# Designing a nanobody against a U2A'/phosphoprotein 32 family A C-terminal domain-containing protein

The binder covers a largely hydrophobic surface near the target's N-terminus, where a phenylalanine-rich strand lies beside loops and a short helix. The target is a U2A'/phosphoprotein 32 family A C-terminal domain-containing protein from Cucujiformia, and the binder is a 112-residue nanobody. All structures and binding outcomes here are computed, and none is measured.

Target sequence: MFFFCFSINKINSLADFQYCKRLEELYIRQNDIRDLNEVVYLQNLSNLKNLWLGENPCSNTEGYRRAVLKALPQLQKLDNIAVTQEELRDAQRNGR

Starting nanobody: EVQLVESGGGLVQAGGSLRLSCVASGISSSLENMAWYRQPPGNERDWVATIVRKLTGYADSVKGRFTVSRDNAKNTLYLQMNSLEPEDTATYYCWDHENNIWGQGTLVTVSS

Predicted starting complex, target first:
Amino acid sequence: MFFFCFSINKINSLADFQYCKRLEELYIRQNDIRDLNEVVYLQNLSNLKNLWLGENPCSNTEGYRRAVLKALPQLQKLDNIAVTQEELRDAQRNGR
Amino acid sequence: EVQLVESGGGLVQAGGSLRLSCVASGISSSLENMAWYRQPPGNERDWVATIVRKLTGYADSVKGRFTVSRDNAKNTLYLQMNSLEPEDTATYYCWDHENNIWGQGTLVTVSS
Repeated sequence: MFFFCFSINKINSLADFQYCKRLEELYIRQNDIRDLNEVVYLQNLSNLKNLWLGENPCSNTEGYRRAVLKALPQLQKLDNIAVTQEELRDAQRNGR
Repeated sequence: EVQLVESGGGLVQAGGSLRLSCVASGISSSLENMAWYRQPPGNERDWVATIVRKLTGYADSVKGRFTVSRDNAKNTLYLQMNSLEPEDTATYYCWDHENNIWGQGTLVTVSS
């Protein structure tokens, strides 16, 4: 319903999305997001439930899924894979 | 109160072009986070294009043929549609993300 699809583009930053407070789904697969810390821009999007960020350079980072879920615990799906409560609890444990 | 009014639709032959306009009223600020959707006859509403601040994105079926743009001085969002195909026949709607407002739509018919 409230979604943006930018897949297969050359976007290199998530900063412009931080103001989209109603956003529920963001499809940004196959772009040029290099720094995984970019996901912090999405942190206050409390309605964001579904993110597809795969096939970006940042998605090759070791611990990628855990890091995204630590920053964005509101997600119900990441890269078309449902988020489990076990994953969320594990991601919120600092230093693990 | 925000209202969006689309215009520019009509009958065009395949291969032709149209430019749709979406004029916003009741707001003085820019159209920062906007989208175009279309509803083919008898089908569900499909995403076409999005503009978020300076970023643009397109559905695969229109990429390279359609261009979304914004003229903040006129409070108007545009959709330039080139190389139109019969499959592009639909009612086109603009959508304002921040206000959650849809326009009434403008009909585009592409004849073969």

Residues are numbered sequentially along each chain, not by an antibody scheme. Substitutions are always in the binder. Each step is compared with the baseline, the best design so far, and is carried forward only if it improves on it.

## Step 1: R to H at position 53, Y to V at position 58

Together, these CDR2 substitutions are predicted to be harmless. Binder R53 forms a salt bridge with target D16 and rests against target Y19, whereas H53 keeps only packing against D16. Position 58 merely grazes target C5 as either tyrosine or valine.

The salt bridge seems dispensable here, although a new hydrogen bond from binder H97 to the backbone of target K21 may compensate. With no net gain, the baseline stays.

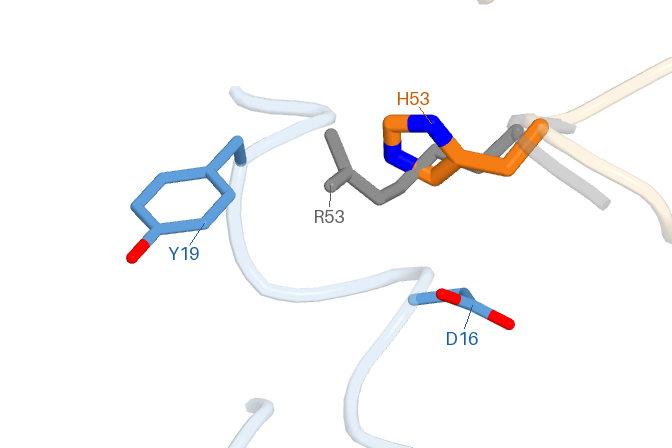
R to H at position 53 near target D16 and Y19, with the old side chain gray, the new one orange and target residues blue. The close-ups each come from a single predicted structure, whose polar contacts are dashed; the text goes by what most predictions agree on, which may be fewer bonds.

## Step 2: L to F at position 55, G to E at position 57

This CDR2 pair is predicted to weaken binding, and the model cannot place the variant reliably. In the baseline, binder L55 lies against target I11, D16 and F17, while G57 skims target C5, F6 and N9. Both replacements add bulk, and one adds charge, but their effects cannot be separated.

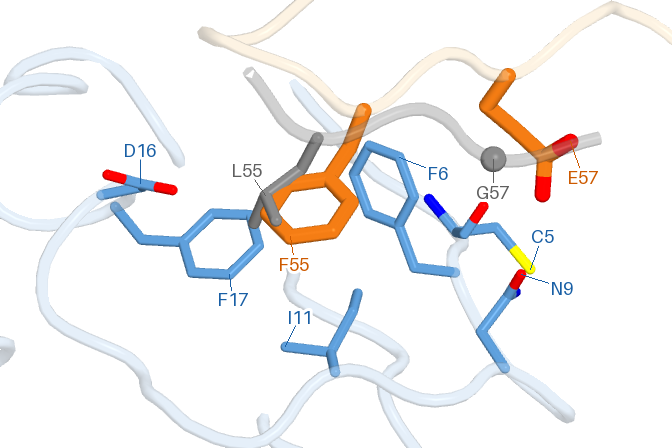
L to F at position 55 and G to E at position 57, with target C5, F6, N9, I11, D16 and F17.

## Step 3: H to F at position 97

The modelled interaction gets weaker with phenylalanine at this CDR3 position, and the binder's placement is again uncertain. Binder H97 touches target F4, C20, R22 and L23 and hydrogen-bonds to the R22 backbone. A phenyl ring cannot form hydrogen bonds as histidine does, but without a trustworthy structure that explanation is tentative.

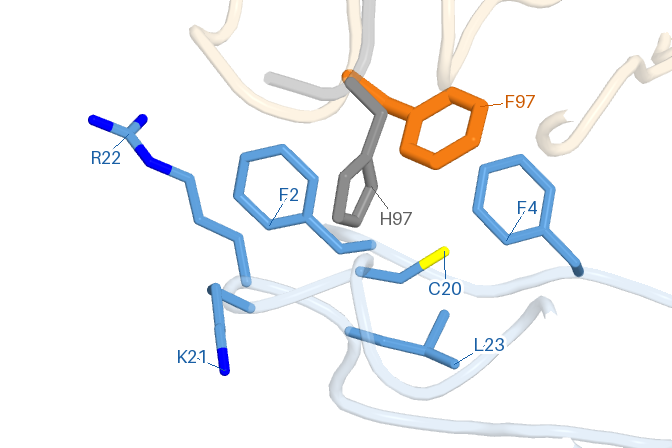
H to F at position 97, with target F2, F4, C20, K21, R22 and L23.

## Step 4: V to I at position 52, R to L at position 53

These neighboring CDR2 substitutions are predicted to be harmful, with no dependable binding geometry. Binder V52 nestles among target F4, F6, D16 and F17, where isoleucine might be crowded. Leucine at 53 gives up the charge that pairs with target D16. Either or both could be responsible.

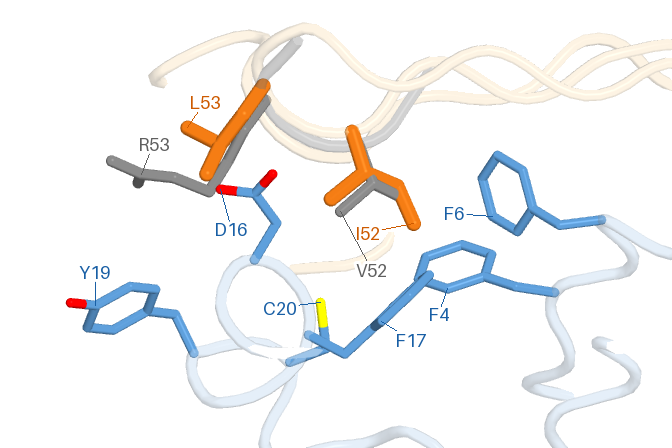
V to I at position 52 and R to L at position 53, overlaid on the earlier design's pose, with target F4, F6, D16, F17, Y19 and C20.

## Step 5: Y to N at position 58

Asparagine here leaves predicted binding about the same, so the baseline stands. Like the tyrosine, it only brushes target C5. Since valine was also tolerated in step 1, this CDR2 side chain appears to contribute little.

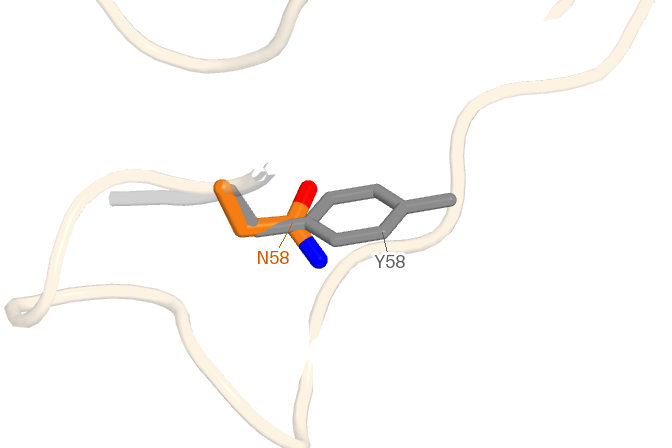
Y to N at position 58, with no target residue close enough to be drawn.

## Step 6: N to Q at position 33

Glutamine at this CDR1 position is predicted to strengthen binding greatly. Binder N33 makes only glancing contact with target F4, Y19 and C20. Q33 hydrogen-bonds to the backbone of target Y19 and settles against C20.

Glutamine carries the same amide on a chain one carbon longer, and that reach probably explains the gain, even though binder K63 loses its hydrogen bond to the backbone of target S7. Q33 enters the baseline.

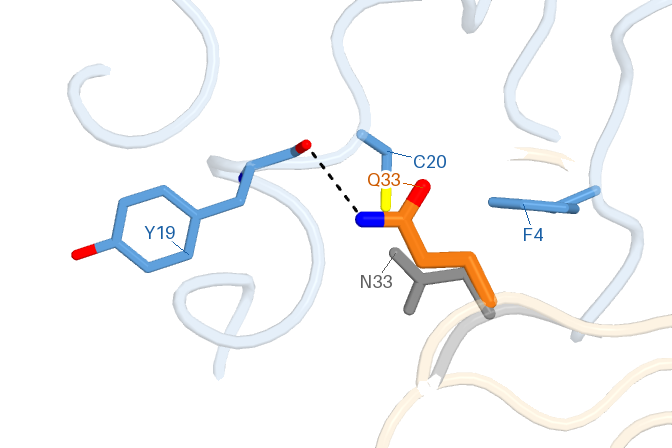
N to Q at position 33, with target F4, Y19 and C20.

## Step 7: G to S at position 57

Serine here is predicted to be helpful. Binder G57 hardly meets target C5 and F6, but S57 hydrogen-bonds to the C5 backbone and lies against F6. A small polar side chain seems well suited to this spot at the end of the target's strand.

Elsewhere, binder W47 loses contact with target F3, and the backbone of binder H97 loses a hydrogen bond to target R22. S57 joins Q33 in the baseline.

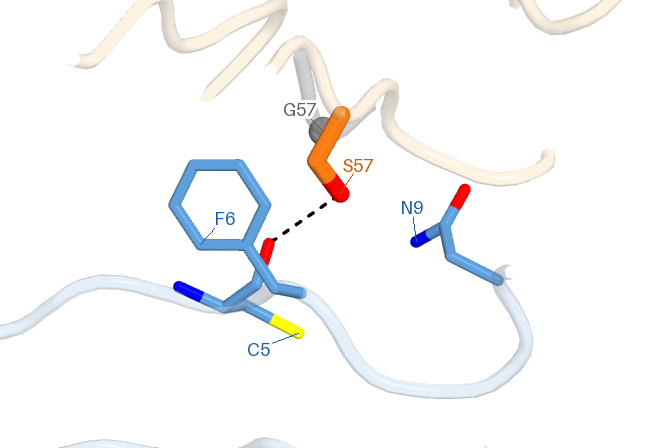
G to S at position 57, with target C5, F6 and N9.

## Step 8: E to D at position 98

Shortening this CDR3 side chain is predicted to weaken binding. Both residues hydrogen-bond to target R22 through their own backbone, so the direct contact is unchanged. Among several shifts elsewhere, binder Q33 loses its bond to the backbone of target Y19, which may account for the decline.

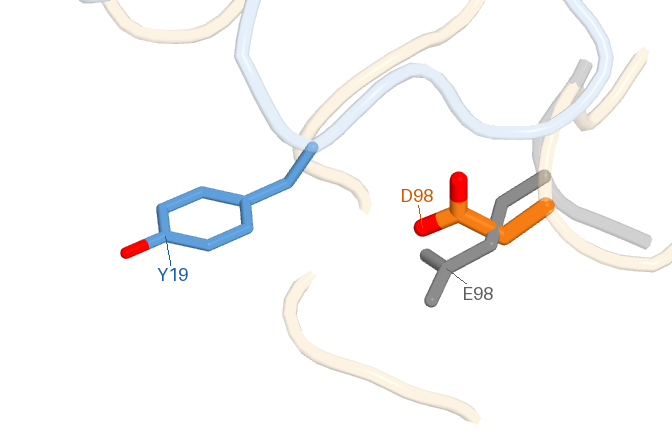
E to D at position 98, with target Y19.

## Step 9: Q to A at position 33, N to F at position 100

With these substitutions, the modelled interaction gets much weaker. Binder A33 cannot hydrogen-bond to target Y19 and scarcely reaches target F4 and C20. In CDR3, F100 touches target F2 and R22 as N100 does, but binder W95 and H97 lose contact with F2. Removing the glutamine is a plausible cause given step 6, though the phenylalanine may share the blame.

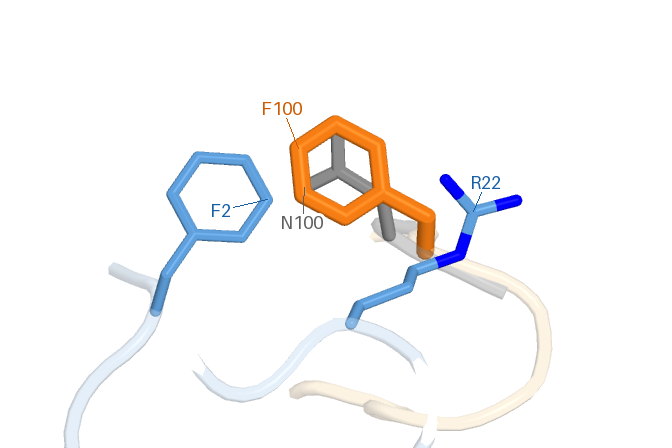
N to F at position 100, with target F2 and R22.

## Step 10: L to F at position 55

On its own, phenylalanine at 55 is predicted to be very harmful. Binder L55 now sits among target F6, I11, D16 and F17, and F55 meets the same residues. The contacts do not explain the loss, but a flat, rigid ring may fit this mostly hydrophobic pocket less well than leucine.

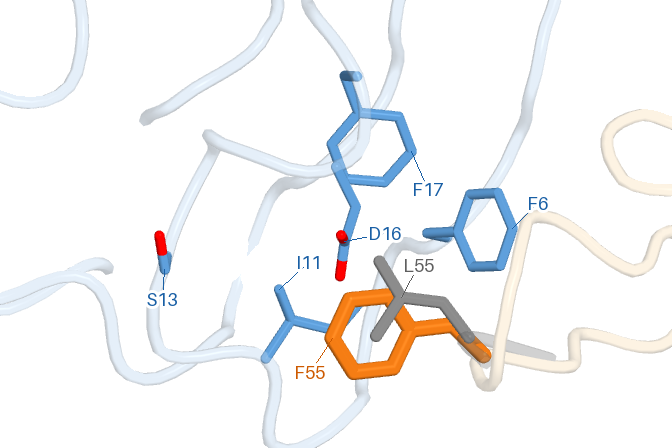
L to F at position 55, with target F6, I11, S13, D16 and F17.

## Step 11: L to I at position 55

Isoleucine is predicted to weaken binding sharply. Binder I55 keeps target F6 and F17 but no longer reaches I11 or D16, and binder V52 also loses target F17. Isoleucine matches leucine in size but branches closer to the backbone, which suggests that the pocket selects for shape as well as hydrophobicity.

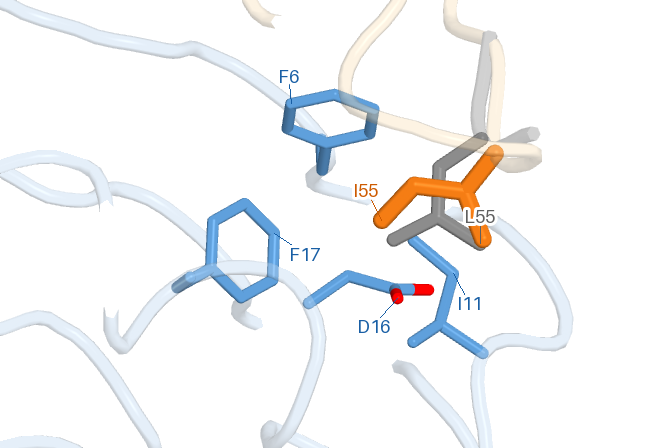
L to I at position 55, with target F6, I11, D16 and F17.

## Step 12: H to Y at position 97

The modelled interaction gets weaker with tyrosine at 97. Binder Y97 touches target F2, F4, R22 and L23, just as H97 does in this baseline, and binder K54 even gains a salt bridge with target D16. These contacts offer no clear reason for the decline.

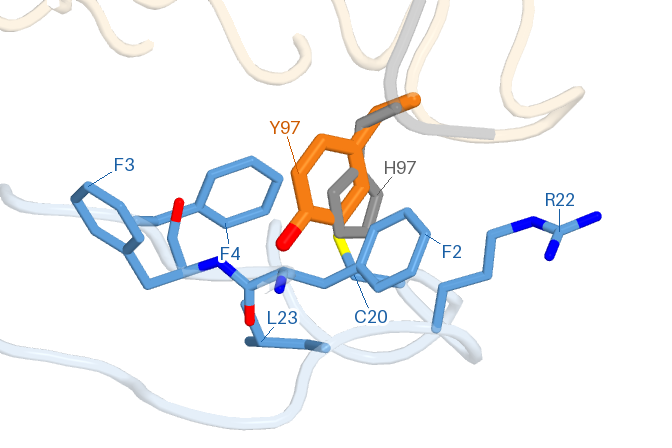
H to Y at position 97, with target F2, F3, F4, C20, R22 and L23.

## Step 13: R to L at position 53, L to M at position 55

This pair is predicted to be strongly harmful. Binder L53 still touches target D16 but cannot form a salt bridge. M55 keeps target F6, I11 and F17 while losing D16, and binder V52 loses target F17. Because the salt bridge was lost without net harm in step 1, poorer pocket packing may matter, but neither substitution is isolated.

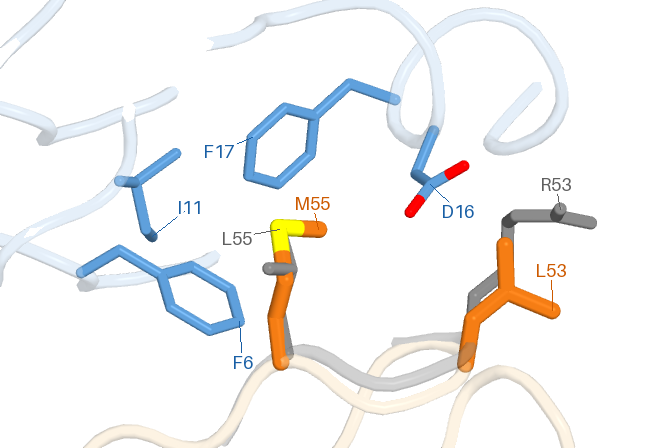
R to L at position 53 and L to M at position 55, with target F6, I11, D16 and F17.

## Step 14: L to Y at position 55, E to R at position 98

Together these are predicted to weaken binding. Binder Y55 retains leucine's partners, target F6, I11, D16 and F17, and R98 retains the bond from its backbone to target R22. A poorly fitting ring or a new positive charge near that arginine could be costly, but the contacts do not distinguish the two.

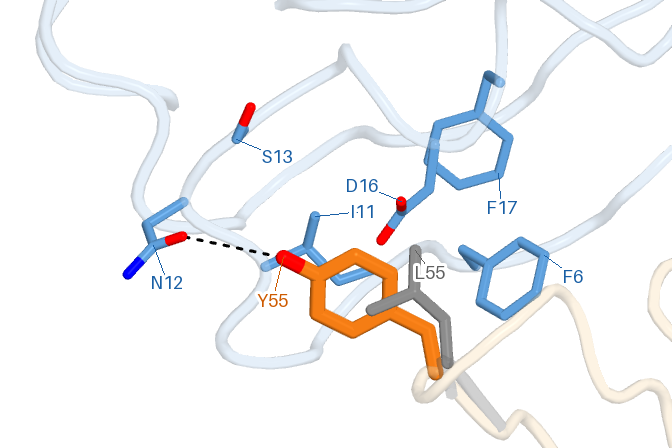
L to Y at position 55, with target F6, I11, N12, S13, D16 and F17.

## Step 15: N to D at position 100

Aspartate at 100 is predicted to be harmless, and the baseline is unchanged. Binder D100 rests against target F2 and R22 as the similarly shaped asparagine does. No salt bridge appears, a reminder that placing opposite charges near each other does not guarantee a gain.

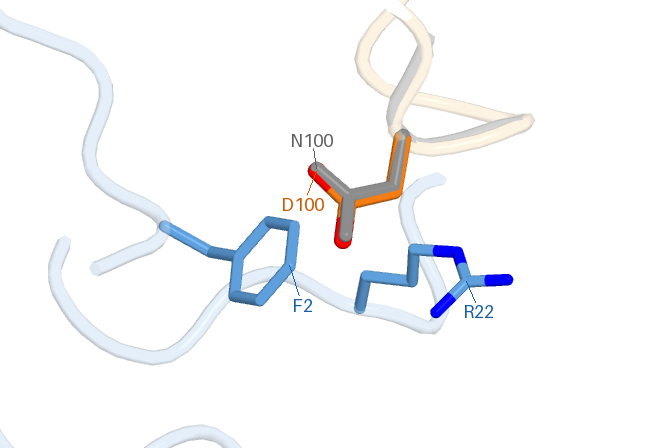
N to D at position 100, with target F2 and R22.

## Step 16: L to Y at position 55

Tyrosine alone is predicted to be harmful, so the outcome of step 14 need not involve R98. Binder Y55 again meets target F6, I11, D16 and F17. It costs less than the smaller phenylalanine or isoleucine, so bulk alone cannot explain the preference for leucine.

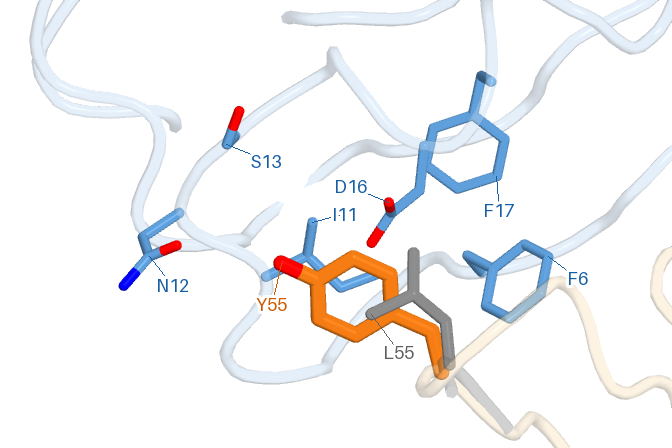
L to Y at position 55, with target F6, I11, N12, S13, D16 and F17.

## Step 17: T to S at position 50, H to F at position 97

The modelled interaction gets stronger with this pair. In CDR2, binder S50 keeps threonine's contacts with target F4 and F6. F97 keeps histidine's contacts with target F2, F4, R22 and L23. Binder K54 gains a salt bridge with target D16, but that also occurred in step 12 without a benefit.

A nonpolar ring may suit these mostly hydrophobic neighbors, and the smaller serine may ease the fit. Yet F97 was unfavorable in the starting design, so any benefit seems to depend on context, and neither substitution can take the credit alone. Both enter the baseline.

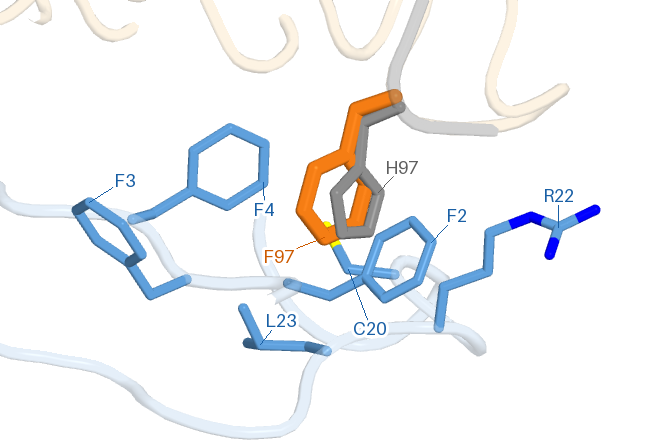
H to F at position 97, with target F2, F3, F4, C20, R22 and L23.

## Step 18: S to N at position 57

Asparagine at 57 is predicted to weaken binding. Binder N57 preserves serine's contact with target F6 and its hydrogen bond to the backbone of target C5, and adds a bond to target N9. However, framework residue W47 of the binder loses target C5. The larger side chain may disturb nearby packing by more than the new bond repays.

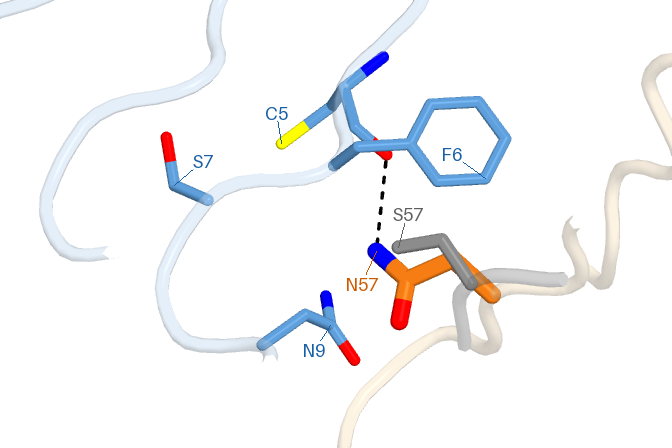
S to N at position 57, with target C5, F6, S7 and N9.

## Step 19: S to M at position 57

The modelled interaction gets far weaker with methionine. Binder M57 still touches target F6 but loses the hydrogen bond to the backbone of target C5, and the salt bridge from binder K54 to target D16 disappears. Taken with glycine and asparagine, this suggests that the site favors a side chain that is both small and able to hydrogen-bond.

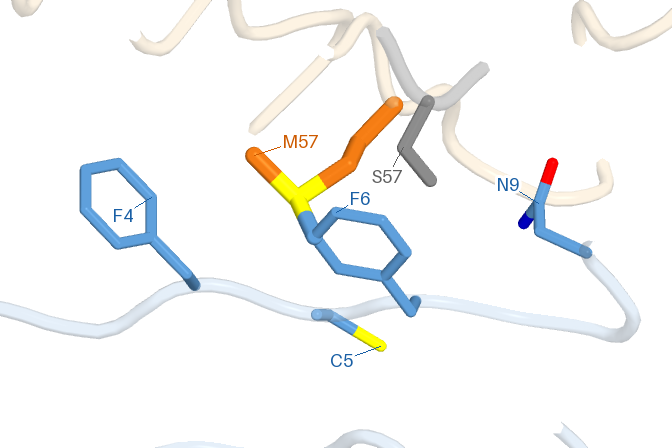
S to M at position 57, with target F4, C5, F6 and N9.

## The resulting design

The best design is the baseline from step 17. It carries N to Q at position 33, T to S at position 50, G to S at position 57 and H to F at position 97. It is predicted to bind much more strongly than the starting nanobody, and its interface is modelled with confidence.

Final nanobody: EVQLVESGGGLVQAGGSLRLSCVASGISSSLEQMAWYRQPPGNERDWVASIVRKLTSYADSVKGRFTVSRDNAKNTLYLQMNSLEPEDTATYYCWDFENNIWGQGTLVTVSS

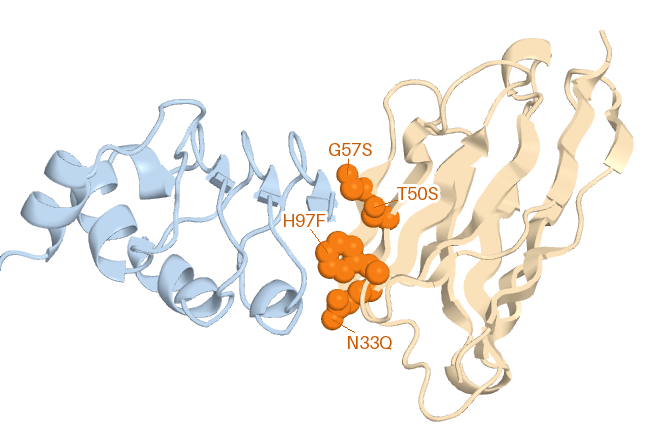
The whole final complex, with the target pale blue, the binder pale orange and side chains that differ from the start as orange spheres.

## What this target wants from a binder

The predictions favor well-fitted packing over the target's phenylalanines. Binder L55 occupies the pocket formed by target F6, I11, D16 and F17, with V52 alongside. Binder F97, favored in combination with S50, covers target F2, F4, R22 and L23, while W47 and W95 add contacts with the target's strand.

They also favor polar side chains of the right length to reach the target's backbone: glutamine at 33 for target Y19, and serine at 57 for target C5. Binder R53 and K54 pair with target D16, though neither salt bridge is shown to be essential. Position 58 appears tolerant, and position 100 accepts asparagine or aspartate.

The predictions argue against replacing L55, even with its isomer, and against enlarging S57, shortening Q33 or E98, or placing tyrosine at 97. On this surface, an added contact seems worthwhile only when the surrounding fit is preserved.